# Interface edits in a minibinder against a DapH/DapD/GlmU-related protein

The binder covers two short stretches of β-strand and their neighboring loops on a bacterial DapH/DapD/GlmU-related protein. This surface offers backbone groups for hydrogen bonding, several isoleucine and valine side chains, and a few polar and charged ones. The 94-residue minibinder meets it mainly through its first and fourth strands.

Target sequence: MCSLVPQCKSGHPIEPSKRRAFVVAKPIVIERNVWIAAGATVIGGVTIGENSVVAAGSVVTKDVPPNTLVGGNPARVIPSIGD

Starting binder sequence: PRFEFNLEPGSAGAQMDKDGNLALAIAPGSDNLAKVFILPKSQLSTKNALRMLDEAREAVRDSPEAVRIVDEMARRVREEGPAALAGMRHMRAQ

Backbone model:
């Protein structure tokens, strides 16, 4: 169902509300050698540091440091990635 | 390999890095969320790309706009192979 609002986005069908006023967020940046298992969700503006692993079904809401395993919703560091 | 996605709501994009790894990001709705998939070069094939796109389609099934984009991506992969996705950096429904 496309519309709870008859003005599907074409032209400027503005329902002025905060939820509709958000703009394109900051970029999602994925550094080298990152593995993301299927189903991962990432908030705009997040950088996933190099060599990091995002477990399946994770919701990444904050930057992920390099060499870090994260998982969960919201994603948290999982201490067992390499040492 | 580094990927950078600048996606607006209701859009999707795919990128291939210099080493041949493929990343896909789909921003299906009005929230600030994207579904992100990576297919390493070692696994890059038409079969695996279509499997990735099927998983993406399921992940965004509640957004008809995102589903249409994923279906177009799958059509291109079937016709031209997985490298076709590298040219689809910014896709919007319609």
């Amino acid at each position: 169902m496309c519309s709870l609002v008859p003005q599907c986005k074409s032209g400027h069908p503005i329902e002025p509300s905060k939820r509709r006023a958000f703009v394109v967020a900051k970029p999602i940046v994925i550094e080298r050698n990152v593995w993301i298992a299927a189903g991962a969700t990432v908030i705009g503006g997040v950088t996933i540091g190099e060599n990091s692993v995002v477990a399946a079904g994770s919701v990444v809401t904050k930057d992920v440091p390099p060499n870090t395993l994260v998982g969960g919703n919201p994603a948290r560091v999982i201490p067992s990635i390499g040492d | 390999p580094r990927f950078e996605f600048n996606l607006e709501p209701g859009s999707a994009g795919a990128q291939m890095d210099k080493d041949g790894n493929l990343a896909l990001a789909i921003a299906p709705g009005s929230d600030n969320l994207a579904k992100v998939f990576i297919l390493p070069k070692s696994q890059l094939s038409t079969k695996n790309a279509l499997r990735m796109l099927d998983e993406a389609r399921e992940a965004v099934r509640d957004s008809p706009e995102a589903v249409r984009i994923v279906d177009e991506m799958a059509r291109r992969v079937r016709e031209e192979g997985p490298a076709a996705l590298a040219g689809m950096r910014h896709m919007r429904a319609q």

All structures and binding effects here are computed predictions, not experimental measurements. Each mutant is made from and compared with the parent sequence, the best design up to that point. Residues belong to the binder unless marked as the target's.

## Arg2 to Glu

With Arg2 changed to Glu, the modelled interface improves greatly. In the first strand, Arg2 lies against target Val29. Glu2 instead contacts target Glu31 and Arg32 and forms a backbone hydrogen bond with target Ile30. The added strand pairing, and a negative charge replacing a positive one near target Arg32, may both help. This mutant becomes the parent sequence.

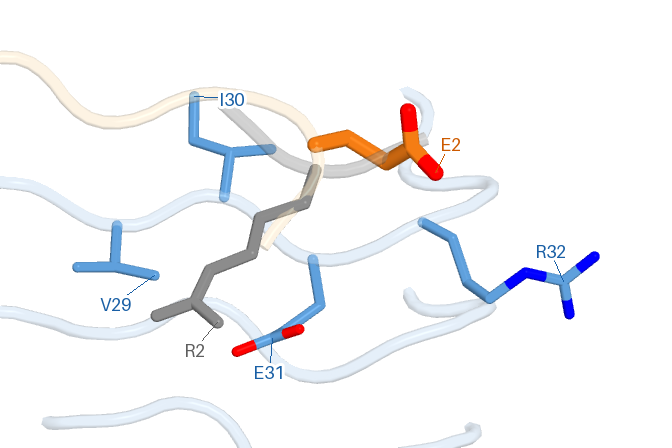
Arg2 to Glu beside target Val29 through Arg32, with the old side chain in gray, the new one in orange and target residues in blue. Each close-up shows one of several predicted models, with close polar atoms joined by dashes; some don't hold up in repeat predictions, and the text doesn't count them.

## Leu33 to Ser

Changing Leu33 to Ser leaves predicted binding about the same. In the fourth strand, leucine touches target Thr41 and Ile43, while serine reaches only the latter. The extra nonpolar contact appears dispensable. The parent sequence stays as it is.

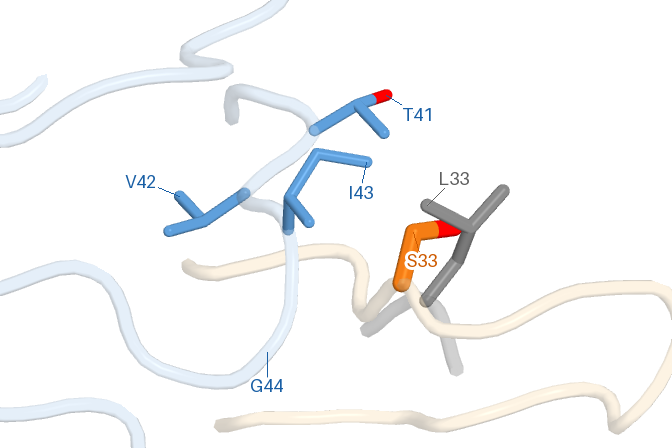
Leu33 to Ser beside target Thr41 through Gly44.

## Phe5 to Leu and Lys35 to Leu

The mutant combining Phe5 to Leu with Lys35 to Leu ranks far lower. In the parent sequence, Phe5 pairs with the backbone of target Ile28, and Lys35 hydrogen bonds to target Thr41. A leucine side chain cannot hydrogen bond, but the mutant cannot be placed reliably on the target, and either edit could be responsible.

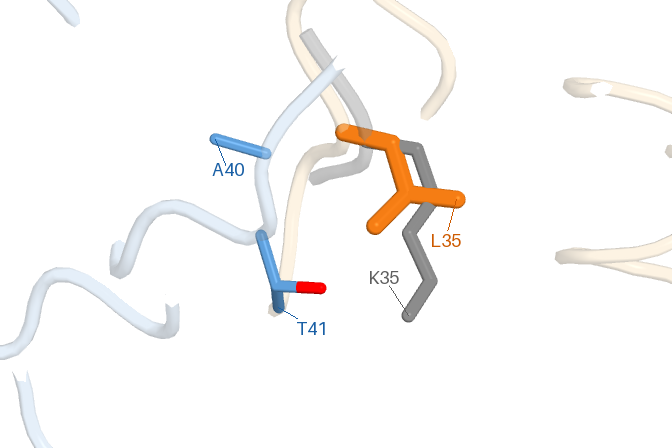
Lys35 to Leu, laid onto the parent sequence's pose, near target Ala40 and Thr41.

## Glu2 to Asp

Shortening Glu2 to Asp makes little difference to the ranking. Aspartate keeps the backbone bond to target Ile30 and the contacts with target Glu31 and Arg32, so either acidic side chain seems to fit. Glu2 is retained.

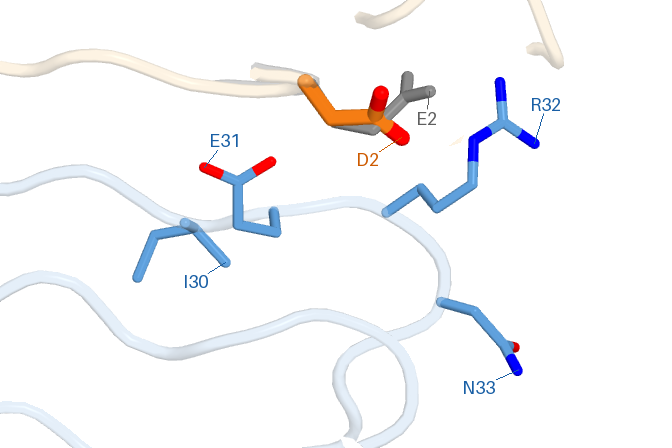
Glu2 to Asp beside target Ile30 through Asn33.

## Phe3 to Ser and Phe5 to Ser

Predicted binding is far weaker when Phe3 and Phe5 both change to Ser. The phenylalanines pair with the backbone of target Ile30 and Ile28, respectively, and Phe3 also rests against its partner. No dependable binding geometry emerges for the mutant. Removing both rings plausibly takes away hydrophobic support for the first strand.

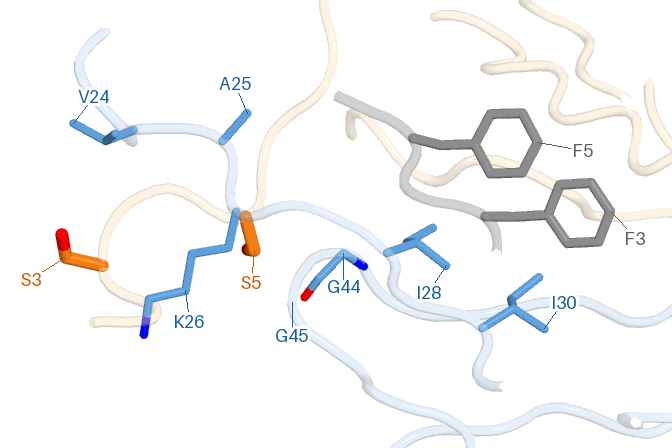
Phe3 to Ser and Phe5 to Ser, laid onto the parent sequence's pose, with target residues including Ile28 and Ile30.

## Pro1 to Ser and Phe3 to Trp

Together, Pro1 to Ser and Phe3 to Trp are computed to be strongly unfavorable. The terminal residue trades contact with target Val29 for a hydrogen bond from its backbone to target Glu31. Trp3 keeps both the pairing and the packing with target Ile30. Its larger ring may fit poorly, but the contacts alone do not explain the drop.

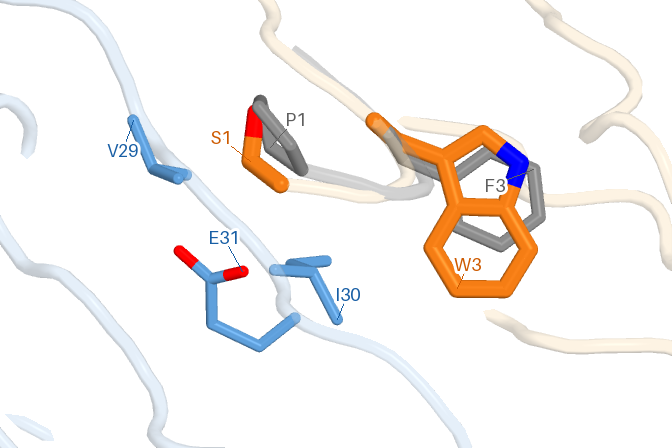
Pro1 to Ser and Phe3 to Trp beside target Val29, Ile30 and Glu31.

## Ala34 to Ser

The Ala34 to Ser mutant ranks about level with the parent sequence and is not carried forward. This fourth-strand position meets target Val42 through a backbone hydrogen bond, which the small added hydroxyl leaves intact.

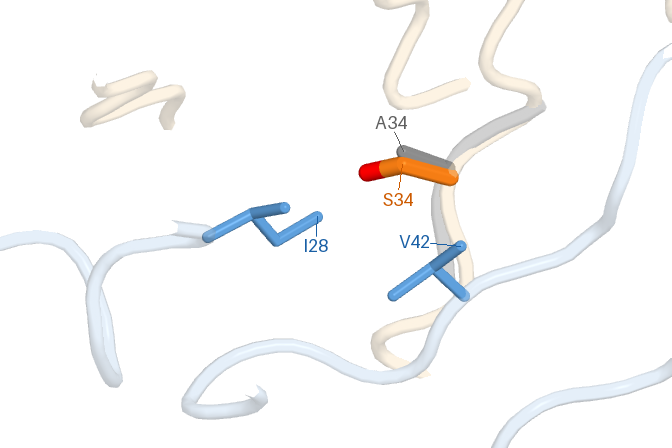
Ala34 to Ser near target Ile28 and Val42.

## Glu2 to Gln and Phe5 to Met

With Glu2 to Gln and Phe5 to Met, the modelled interface deteriorates. Both positions keep their contacts, although Ile38 loses touch with target Val34. The cost could come from removing the negative charge near target Arg32, the ring at position 5, or both.

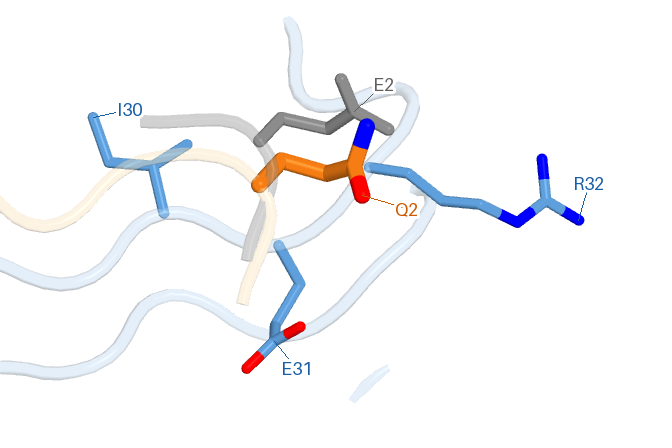
Glu2 to Gln beside target Ile30, Glu31 and Arg32.

## Pro1 to Ser and Leu33 to Ser

A mutant pairing Pro1 to Ser with Leu33 to Ser is predicted to bind more tightly. Position 1 leaves target Val29 and bonds through its backbone to target Glu31, while position 33 gives up target Thr41 and keeps target Ile43. Since Ser33 alone is neutral, Ser1 probably supplies the gain, which also points to tryptophan as the liability in the earlier Ser1 mutant. Both serines join Glu2 in the parent sequence.

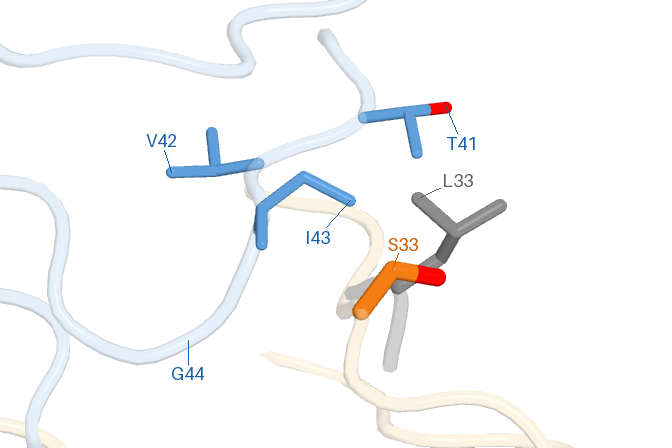
Leu33 to Ser near target Thr41 through Gly44, with the old binder laid onto the new pose.

## Asn6 to Asp and Arg92 to Trp

Changing Asn6 to Asp and Arg92 to Trp lowers the ranking. Both sit in loops. Asn6 rests on target Pro27, whereas Asp6 only grazes target Ala25, Lys26 and Pro27. Trp92 loses arginine's faint contact with target Gln7. Elsewhere, Phe37 gains contact with target Ala38, and Ser1 loses its hydrogen bond. Looser packing at position 6 is one possible cause.

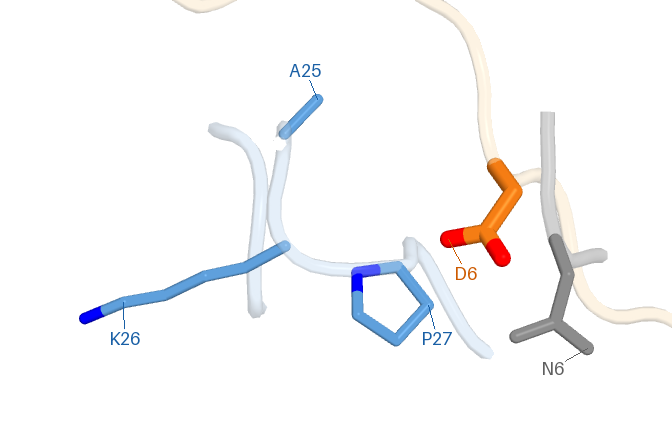
Asn6 to Asp beside target Ala25, Lys26 and Pro27.

## Lys35 to Trp and Gln43 to Ile

With Lys35 to Trp and Gln43 to Ile, the binder is predicted to bind far more weakly. Its position on the target becomes uncertain. In the parent sequence, Gln43 lies in a loop without lasting target contact, so suspicion falls on the bulky ring replacing lysine at target Thr41, though neither edit is tested alone.

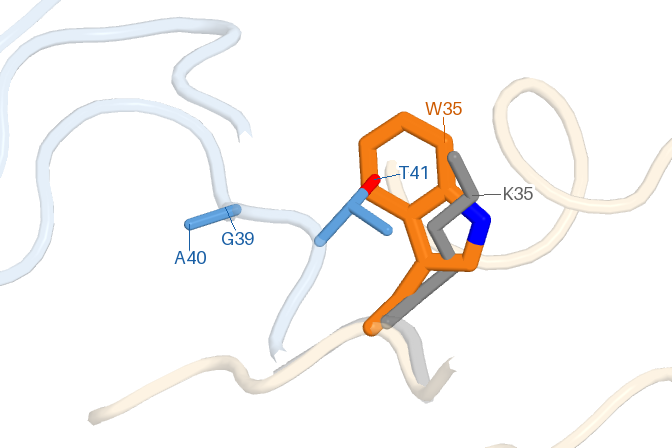
Lys35 to Trp, laid onto the parent sequence's pose, near target Gly39, Ala40 and Thr41.

## Phe5 to Val and Gln43 to Leu

The modelled interface deteriorates sharply with Phe5 to Val and Gln43 to Leu. Val5 preserves the backbone bond to target Ile28, position 43 remains unengaged, and Ser1 loses its bond to target Glu31. Phenylalanine may support the strand in a way these contacts do not reveal, although an effect of Leu43 cannot be excluded.

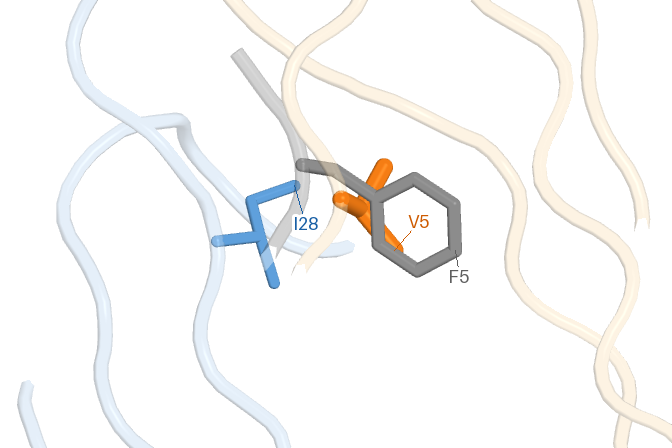
Phe5 to Val beside target Ile28.

## Ile38 to Gln

The single edit Ile38 to Gln ranks far lower. Isoleucine in the fourth strand nestles against target Val34 and Ile36. Glutamine hydrogen bonds to the backbone of both but packs only against the latter, and the Ser1 bond disappears. The new polar bonds apparently fail to repay the lost hydrophobic packing and the cost of taking an amide out of water.

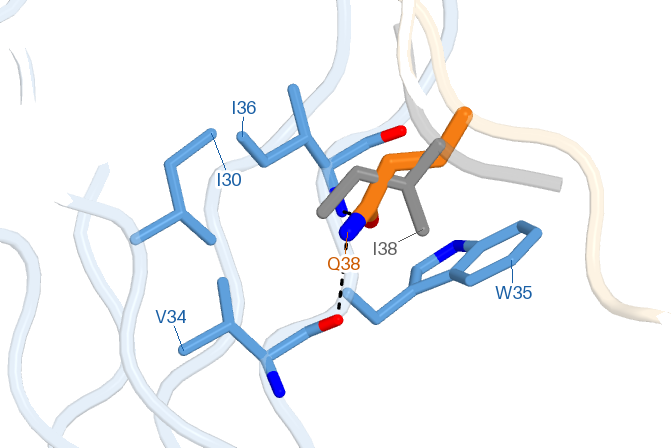
Ile38 to Gln among target Ile30, Val34, Trp35 and Ile36.

## Lys35 to Gln and Pro40 to Ala

Predicted binding is essentially unchanged by Lys35 to Gln with Pro40 to Ala, and the parent sequence stands. Glutamine reproduces lysine's hydrogen bond and packing with target Thr41, suggesting that the positive charge is unnecessary. Neither residue at loop position 40 holds a target contact. Phe37 gains target Ala38 while Ser1 loses its bond, so that loss need not bring a lower rank.

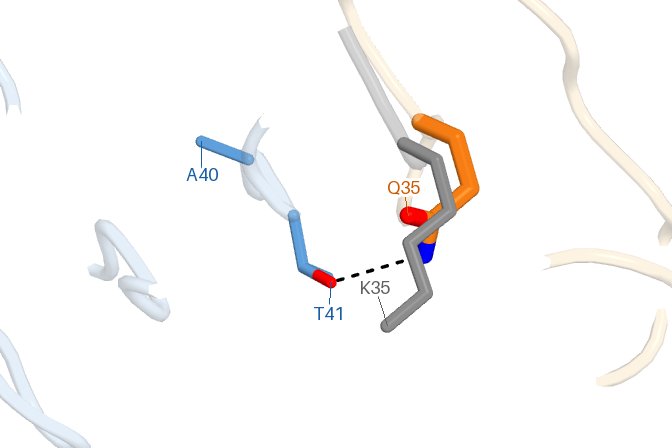
Lys35 to Gln beside target Ala40 and Thr41.

## Glu8 to Pro and His90 to Thr

The combination of Glu8 to Pro and His90 to Thr is computed to be unfavorable. Proline loses the contact Glu8 makes with target Gln7 and may constrain its loop. Position 90, in another loop, has no persistent target partner before or after. Again Phe37 gains target Ala38 and the Ser1 bond is lost. Pro8 is the likelier cause, though it is not isolated.

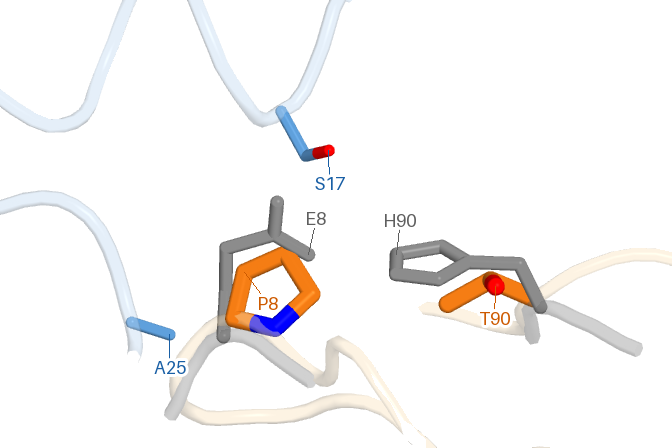
Glu8 to Pro and His90 to Thr with target Ser17 and Ala25, the old binder laid onto the new pose.

## Phe3 to Tyr and Gln15 to Met

Predicted binding is weaker with Phe3 to Tyr and Gln15 to Met. Tyr3 retains the backbone bond and packing with target Ile30, and position 15, in the second strand, engages the target in neither form. The contacts leave the decline unexplained, though tyrosine's hydroxyl may suit a nonpolar site poorly.

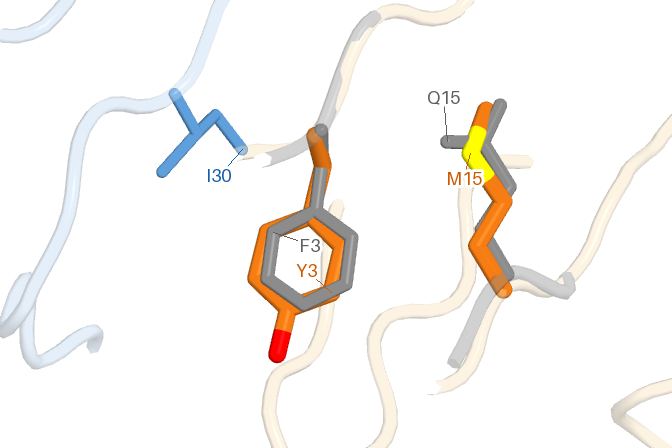
Phe3 to Tyr and Gln15 to Met, shown with target Ile30.

## Ser1 to Ile and Ala34 to Met

The mutant carrying Ser1 to Ile and Ala34 to Met ranks much lower. Ile1 exchanges the bond to target Glu31 for contact with target Val29. Met34 keeps its backbone pairing with target Val42 and reaches target Ile28. Methionine may crowd a site that accepts alanine and serine, and the altered terminus may also contribute.

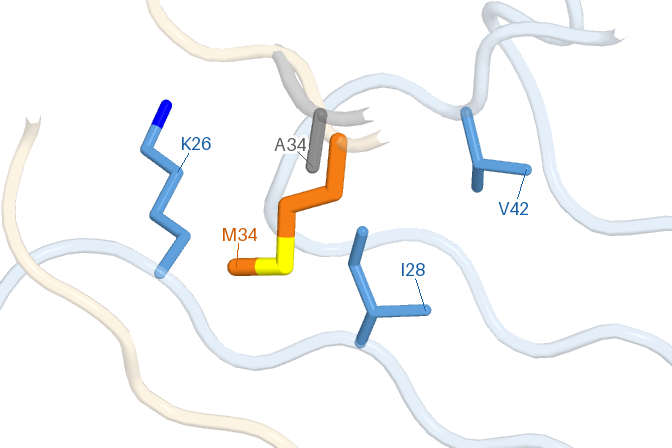
Ala34 to Met near target Lys26, Ile28 and Val42.

## Arg2 to Glu, Pro1 to Ser and Leu33 to Ser together

The best design overall carries Arg2 to Glu, Pro1 to Ser and Leu33 to Ser. It ranks far above the start, and its interface is modelled with confidence.

Final binder sequence: SEFEFNLEPGSAGAQMDKDGNLALAIAPGSDNSAKVFILPKSQLSTKNALRMLDEAREAVRDSPEAVRIVDEMARRVREEGPAALAGMRHMRAQ

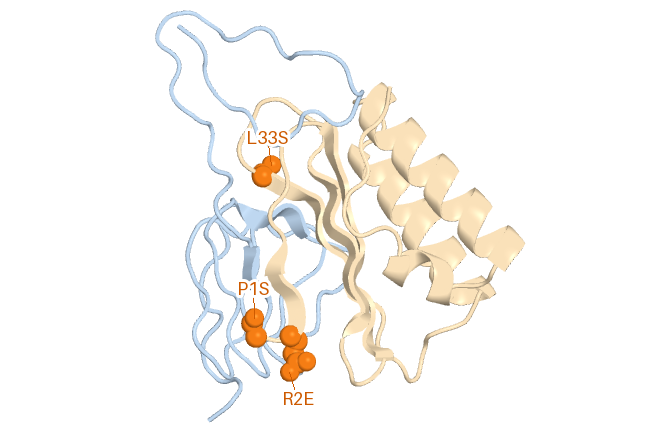
The final complex, with the target in pale blue, the binder in pale orange and side chains that differ from the start as orange spheres.

The predictions favor a binder that pairs backbone to backbone along both target stretches: positions 2, 3 and 5 with target Ile30 and Ile28, and positions 32, 34 and 36 with target Gly44, Val42 and Ala40. Hydrophobic packing comes from Phe3 on target Ile30, Val36 on target Ile36 and Val42, and Ile38 on target Val34 and Ile36. Around these, the predictions favor serine at 1, an acidic residue at 2, phenylalanine at 5, a small residue at 34, and a side chain at 35 that can hydrogen bond to target Thr41. Position 33 accepts leucine or serine.

The clearest choices to avoid are arginine at 2 and glutamine at 38. On the less direct evidence of paired edits, the predictions also disfavor replacing Phe3 or Phe5, placing large hydrophobic side chains at 34 or 35, and loosening the loop contacts of Asn6 and Glu8.